# Mutating a minibinder against a hemerythrin domain protein

The target is a hemerythrin domain-containing protein from Bacillota.

Target sequence: MDVLQEIKKEHDEFRTLIKKIEDAKGSQKKELFEELYAKLIGHHESEEHVLFTDVKRKSDEKGKDVVMEMIEEHSLAAYQFSVIQKTAIDNETWDAKFSVLKEVLTHHMDEEESELFKQAKKVLDKEE

Starting binder: SKEELREERNEMLEDLEEIIEEMIEFIEERDADPYYAAMRFVREIGEDPLRAFLGGFRGESKEEVKERLNRIVRILRKLRS

Folding the sequences together gives this model.
């Protein structure tokens, strides 16, 4: 299923970008962070509009619960992005706030690639 | 250090969990509208982060919002290590 391969490819790009942000400083770090934000917002919106909608509609209660978990992790990431965006790049708390975001995103991508992909293959492959 | 960053991260996650648990308790004990319950915490969280987090509460039932908040608590607990 090519859509899942594309999502995984984008996730690996996000993992790389997260590492670049951790290693960067000053304005470069802020620029990379804004790049991550812009890309992830689009990525999450695309998933919720198309993939998650289809999987939720075609799944049993367990599969619907997996989708709801994914959506709520998107919401938590959006919260943490906003917290960081309100924090000056030279504030001593910025790195810890980004570490929270890294943990949210890493957990989310890992769970999506295991549990959501399994459910998508189960219900969408039947439709193809 | 890496260890200090991890501890700061875990503390922030725990603090957010406590705020969400207080929201749940307030909704349950006061039979409160979930959106107005969340706005009680705007000084602790900030208006824009709170709005980003709670976007979509309008139109959801109290039980749906409570389920979402409980799910958020479970997620926050998983993230701490």
């Amino acid at each position: 299923m090519d859509v899942l391969q594309e999502i995984k490819k984008e996730h690996d790009e996000f993992r790389t970008l997260i590492k670049k942000i951790e290693d960067a400083k000053g304005s470069q770090k802020k620029e990379l962070f804004e790049e991550l934000y812009a890309k992830l917002i689009g990525h999450h919106e695309s998933e919720e509009h198309v993939l998650f909608t289809d999987v939720k509609r075609k799944s049993d209660e367990k599969g619907k619960d997996v989708v709801m978990e994914m959506i709520e992790e998107h919401s938590l990431a959006a919260y943490q992005f906003s917290v960081i965006q309100k924090t000056a790049i030279d504030n001593e708390t910025w790195d810890a706030k980004f570490s929270v975001l890294k943990e949210v995103l890493t957990h989310h991508m890992d769970e999506e690639e295991s549990e959501l992909f399994k459910q998508a293959k189960k219900v969408l492959d039947k439709e193809e | 250090s890496k260890e200090e960053l991890r501890e700061e991260r875990n503390e922030m996650l725990e603090d957010l969990e406590e705020i969400i648990e207080e929201m749940i308790e307030f909704i349950e004990e006061r039979d409160a509208d979930p959106y107005y319950a969340a706005m009680r915490f705007v000084r602790e969280i900030g208006e824009d982060p709170l709005r980003a987090f709670l976007g979509g509460f309008r139109g959801e039932s109290k039980e749906e919002v409570k389920e979402r908040l409980n799910r958020i608590v479970r997620i926050l607990r998983k993230l701490r290590s």

Every structure and outcome here was computed by comparing predicted complexes, and none was measured.

## 1. I45V and D48E

With I45V and D48E in place, the binder appeared to match the starting design in predicted binding. Valine kept isoleucine's contact with target Y79. The longer glutamate lost D48's salt bridge to target K86 and only grazed S82 and K86, suggesting that this charge pair contributed little. The starting design remained the incumbent.

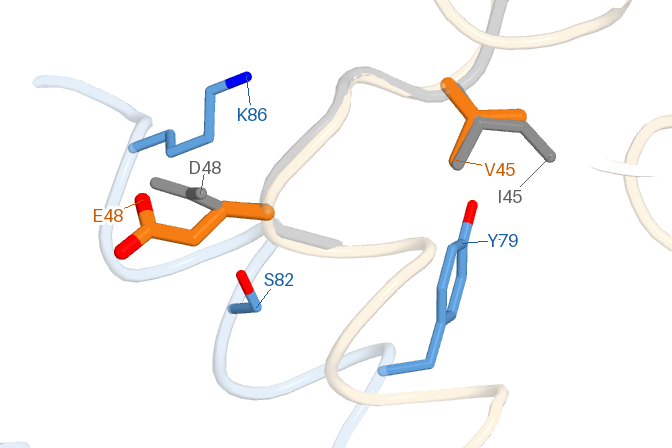
D48E and I45V near target Y79, S82 and K86, with old side chains in gray, new ones in orange and target residues in blue. Only one of the repeated predictions is pictured each time, with dashes for its possible hydrogen bonds; the discussion ignores those that don't recur across predictions.

## 2. A52W, F53H and R71L

For A52W, F53H and R71L, the predicted effect on binding was unfavorable. In helix 3, tryptophan lost alanine's contact with target A78, and the more polar histidine made only glancing contacts where F53 had rested against target L76 and Y79. In helix 4, leucine still reached target M68, E69 and E72, but could not replace R71's salt bridges to D65 and E69. Any of these losses could have contributed, and the incumbent stayed.

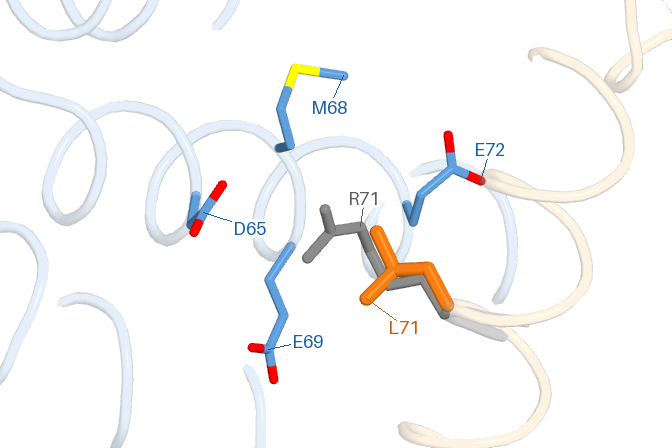
R71L beside target D65, M68, E69 and E72.

## 3. M12F and K78L

M12F and K78L, both within the binding region, strongly disfavored binding in the model. In helix 1, phenylalanine kept methionine's contacts with target A96, K97 and V100 and added T93. L78 lost lysine's salt bridge to target E69 and most of its contact with H107. That was the more visible damage, although a rigid ring may also have fitted poorly in place of flexible methionine. Neither mutation was kept.

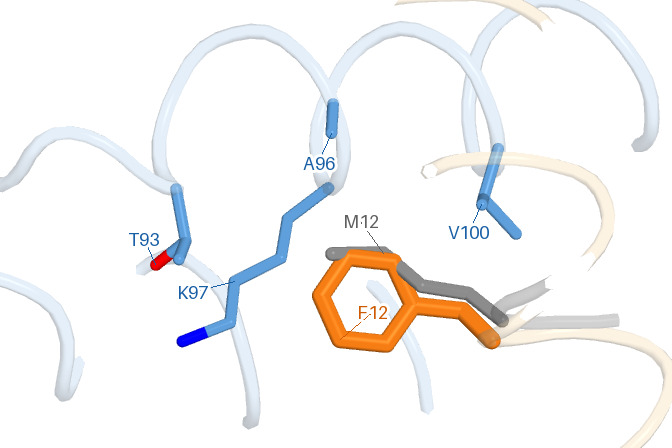
M12F among target T93, A96, K97 and V100.

## 4. E4L and A52E

Together, E4L and A52E were predicted to stabilize the complex. Position 4 had no consistent contact with the target before or after, and E52 gave up alanine's contact with target A78. Elsewhere, binder L50 came to rest against target Y79 as I45 left it, and D48 lost its salt bridge to K86. The binder may have settled a little differently, but the contacts did not explain the gain. This variant became the incumbent, carrying both mutations forward.

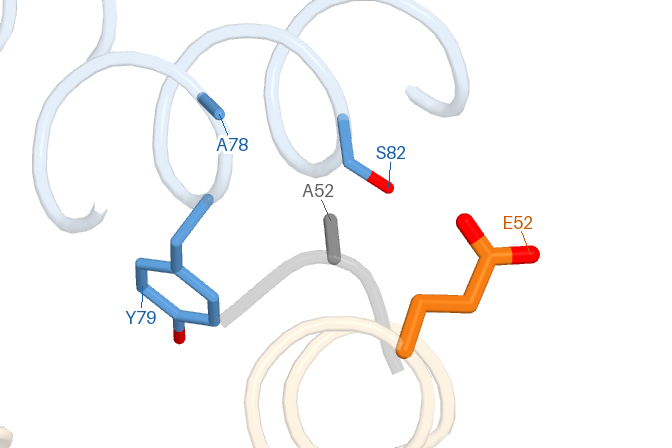
A52E near target A78, Y79 and S82.

## 5. F53N, R71K and K78R

The F53N, R71K and K78R changes badly hurt predicted binding. The variant could not be placed reliably on the target, so its contacts were unknown. In the incumbent, F53 lay against target S75 and Y79, while R71 and K78 paired with acidic side chains. Asparagine removed a large nonpolar surface, and the other swaps preserved charge but altered reach and shape. The blame could not be divided, and the incumbent stood.

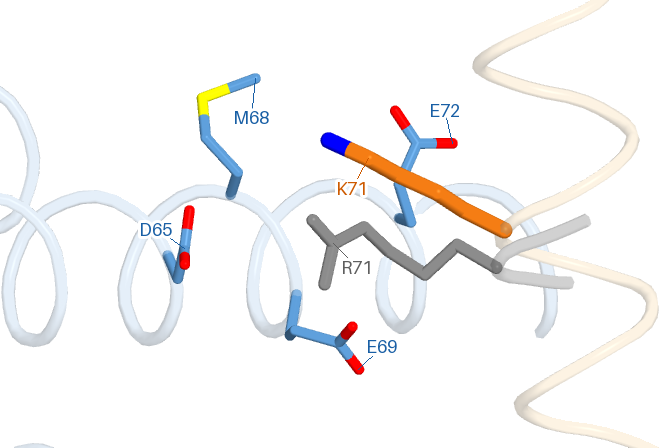
R71K with target D65, M68, E69 and E72.

## 6. L16R, R71L and I72Y

The predicted effect of L16R, R71L and I72Y was much weaker binding. R16 stayed against target Y79 and added a hydrogen bond to Q80, while Y72 hydrogen-bonded to target E72 and reached L76. L71, however, lost arginine's salt bridges to target D65 and E69, along with its M68 contact. The new hydrogen bonds apparently did not offset those losses, or the bulkier residues carried costs of their own. The variant was dropped.

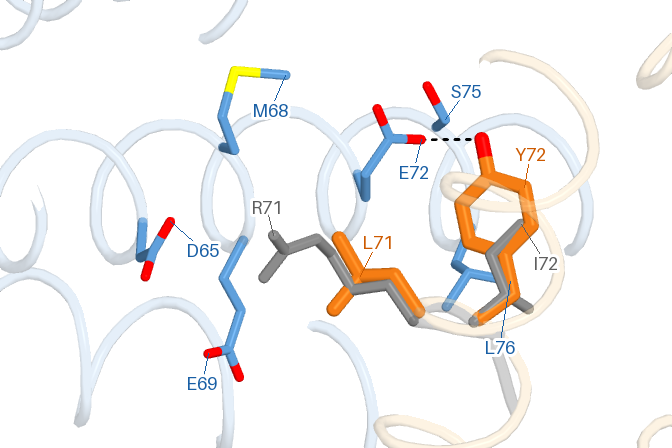
R71L and I72Y facing target D65, M68, E69, E72, S75 and L76.

## 7. L5W, R9Q and L50V

With L5W, R9Q and L50V in place, the binder was predicted to fall far short of the incumbent. W5 kept leucine's contacts with target D95 and A96 but lost S99. Q9 exchanged arginine's salt bridge to target E103 for hydrogen bonds to S99, including its backbone. The shorter V50 hardly reached target Y79. A poorer nonpolar fit at 5 or 50 was a plausible cause, though no mutation was isolated and none was kept.

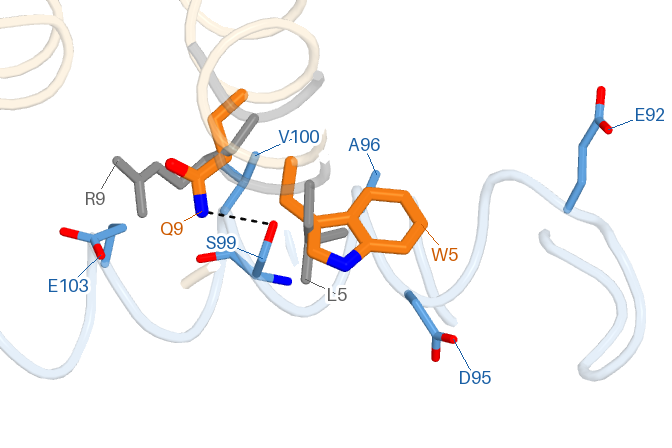
R9Q and L5W alongside target E92, D95, A96, S99, V100 and E103.

## 8. R68H and I72R

R68H and I72R had essentially no effect on computed binding. H68 replaced arginine's salt bridge to target E72 with a hydrogen bond. Meanwhile R72, one turn along helix 4, formed its own bridge to that glutamate and touched target L76. The positive partner for E72 had in effect moved, which may explain the tie. Binder D48 also regained target K86 as L50 left Y79. The incumbent was retained.

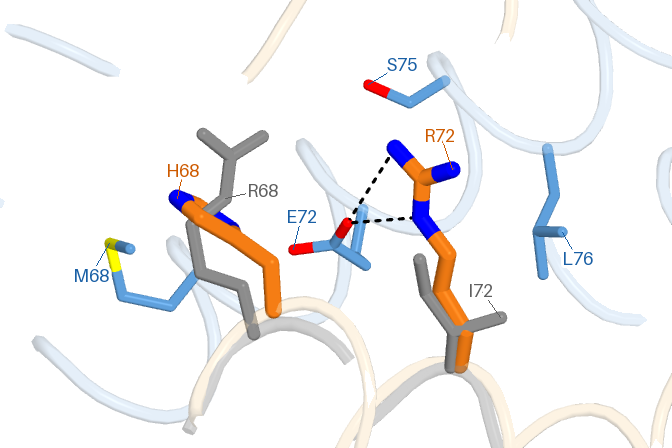
I72R and R68H around target M68, E72, S75 and L76.

## 9. F53A and L76M

At the interface, F53A and L76M heavily disfavored predicted binding. Alanine still touched target Y79 but lost phenylalanine's contact with S75. Binder L76 had rested against target L76, which methionine only brushed. Binder R71 also lost its bridge to target E69, while E47 gained a hydrogen bond to Y79. Both mutations probably loosened the fit over the target's nonpolar L76 and Y79 patch, and both were discarded.

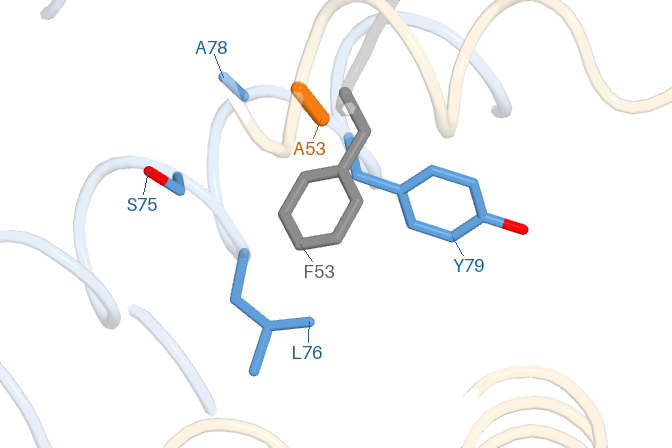
F53A opposite target S75, L76, A78 and Y79.

## 10. R9T, F53I and R68K

The computed outcome of R9T, F53I and R68K was a more stable complex. T9 kept contact with target S99 and V100 and hydrogen-bonded to S99. It lost arginine's bridge to target E103, but binder R6 took over that pairing. I53 held on to target Y79 while losing S75, and binder E52 now touched Y79 too. K68 stayed against target E72 without a salt bridge.

Glutamine at 9 had also hydrogen-bonded to S99 in variant 7, so that bond alone was an unlikely explanation. No single mutation could be credited, and all three entered the new incumbent.

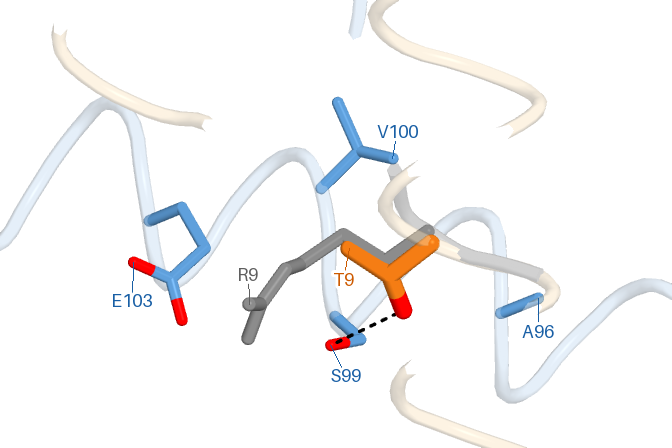
R9T next to target A96, S99, V100 and E103.

## 11. I19T and R71I

The I19T and R71I changes hurt binding in the prediction. Position 19 stayed off the target with either residue. Isoleucine at 71 lost the salt bridge to target D65 and the contacts with M68 and E69, keeping only E72. A short, uncharged side chain seemed ill suited to this acidic stretch, although polar T19 could also have disturbed the binder's own fold. The incumbent held.

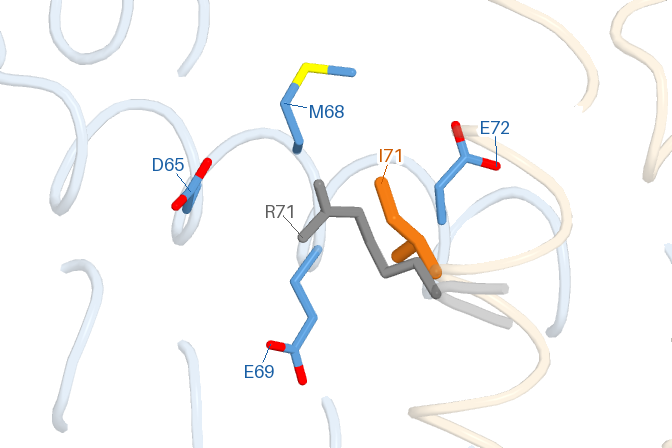
R71I across from target D65, M68, E69 and E72.

## 12. A38G, R40E and R80V

The expected effect of A38G, R40E and R80V was that binding got neither stronger nor weaker. Positions 38 and 40 in helix 2 and position 80 near the binder's end made no lasting target contact before or after. That probably explains why even a charge reversal and a glycine within a helix were tolerated. None was carried forward.

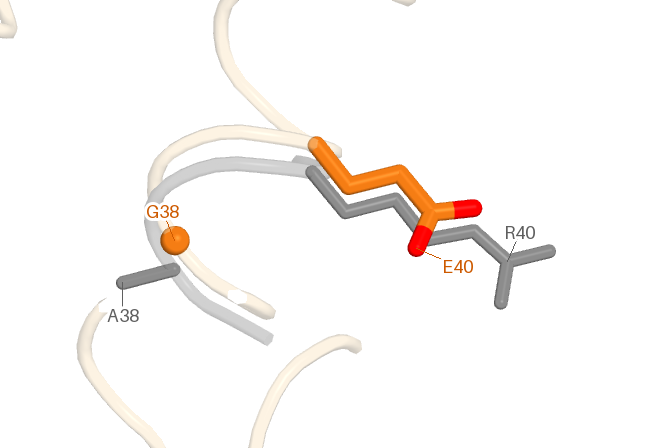
A38G and R40E, with no target residue close enough to be drawn.

## 13. R6H and I72L

With R6H and I72L in place, the modelled binder appeared to keep pace with the incumbent. H6 lost arginine's salt bridge to target E103, and binder L79 also slipped off that residue. Leucine settled against target E72, which isoleucine had only skimmed. Either the changes offset each other or the E103 bridge mattered little. The incumbent was unchanged.

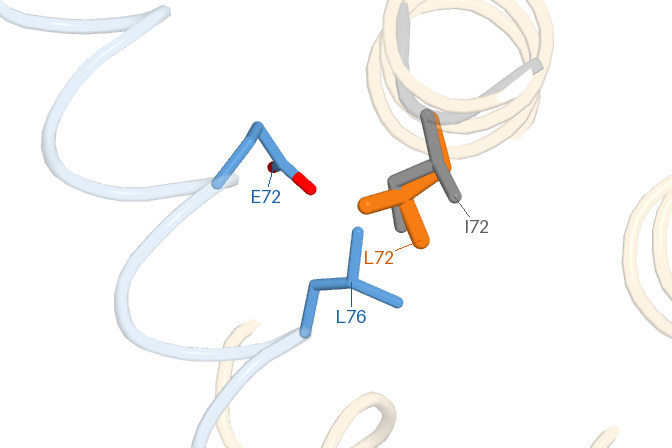
I72L near target E72 and L76.

## 14. L13K and E47D

For L13K and E47D, the prediction showed no real effect on binding. Lysine's long hydrocarbon stem preserved leucine's contact with target V100, while its charged tip paired with E103. Binder R6 lost its own bridge to E103, so the pairing was transferred rather than added. In the loop, D47 came only faintly into contact with target Y79. The incumbent stayed.

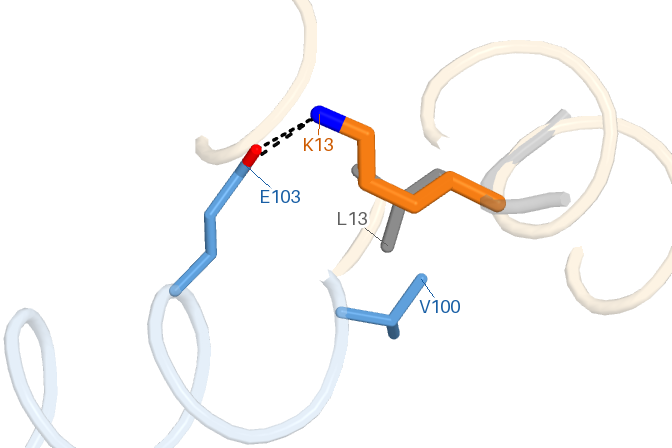
L13K with target V100 and E103.

## 15. R6K, L16W and I75R

Within the binding region, R6K, L16W and I75R sharply disfavored predicted binding. No dependable arrangement of the complex emerged. In the incumbent, R6 paired with target E103, L16 rested on Y79, and I75 lay against E69, E72 and E73. Arginine might seem a natural partner for those glutamates, but it or the tryptophan may have been too large for the available space. Contacts could not settle the question, and the variant was set aside.

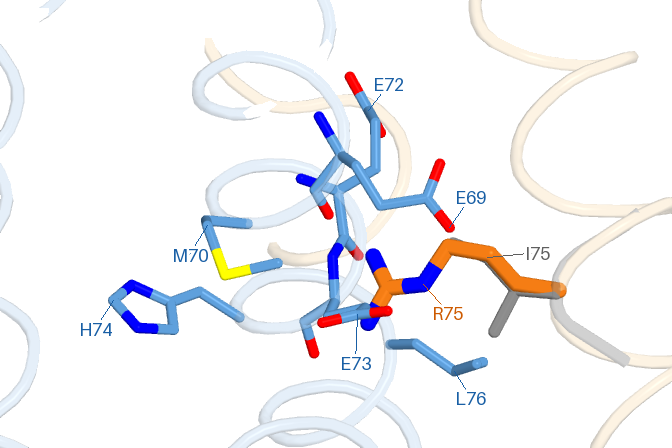
I75R, with the variant laid onto the incumbent's pose, among target E69, M70, E72, E73, H74 and L76.

## 16. I72Y and L76W

I72Y and L76W were predicted to destabilize the complex greatly. Y72 made fuller contact with target E72 and L76 than isoleucine had, and W76 reached target Y79 as well as L76. Yet binder I53 lost target Y79, K68 lost E72, and R71 lost M68 while gaining a bridge to E72. The two large rings may have displaced their neighbors from the target surface. Neither was kept.

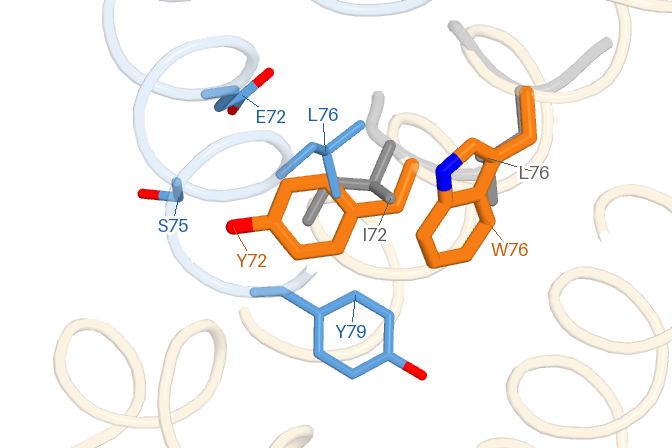
I72Y and L76W against target E72, S75, L76 and Y79.

## 17. E8K and R71K

The E8K and R71K changes weakened computed binding. Position 8 only grazed target A96 with either charge. K71 retained the salt bridge to target D65 and contacts with M68 and E72, but lost E69. Positive charge alone may therefore be insufficient here, with arginine's longer, broader side chain covering the surface better. A cost from E8K could not be excluded, and the incumbent remained.

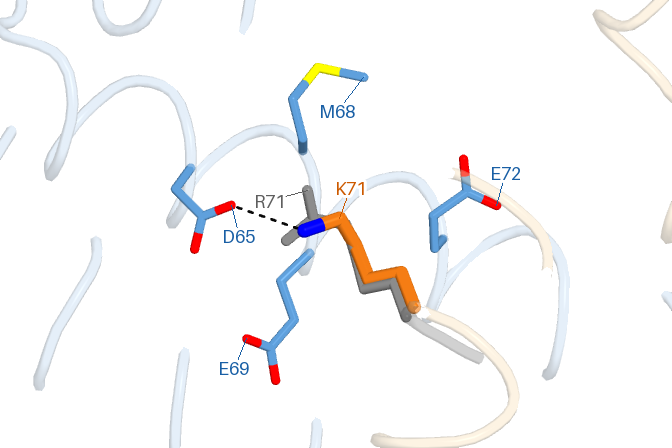
R71K opposite target D65, M68, E69 and E72.

## What this target wants from a binder

The best design was variant 10, carrying E4L, R9T, A52E, F53I and R68K. Its complex was confidently modelled, and its predicted binding was far better than the starting design's.

Final binder: SKELLREETNEMLEDLEEIIEEMIEFIEERDADPYYAAMRFVREIGEDPLREILGGFRGESKEEVKEKLNRIVRILRKLRS

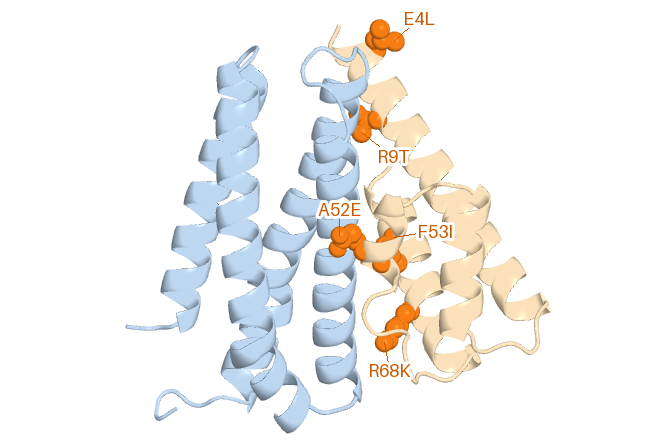
The final complex, with the target in pale blue, the binder in pale orange and side chains that differ from the start as orange spheres.

The predictions favor nonpolar cover for target Y79 and L76. Binder L16, P49, L50 and I53 surrounded Y79, with E52 alongside, and binder L76 met its namesake. Position 53 did well with isoleucine or phenylalanine, whereas variants with alanine, asparagine or histidine there fell behind.

Along the target's acidic stretch, they favor R71 paired with D65 and K78 paired with E69, with I75 between them. Every variant replacing R71 or K78 did worse, even when charge was preserved. Positions 68 and 72 were more forgiving, although both variants with Y72 fared very poorly.

On helix 1, the favored set is L5, T9, M12 and L13 over the target surface from D95 to V100, with threonine hydrogen-bonding to S99 and lysine tolerated at 13. Nearby, binder L79 covered target E103, V104 and H107. Salt bridges to target K86 and E103 looked dispensable.

Finally, the predictions argue against adding bulk at positions 5, 12, 16, 52, 75 and 76. Because mutations always came in groups, these preferences are inferences, best supported where they recurred, as at R71.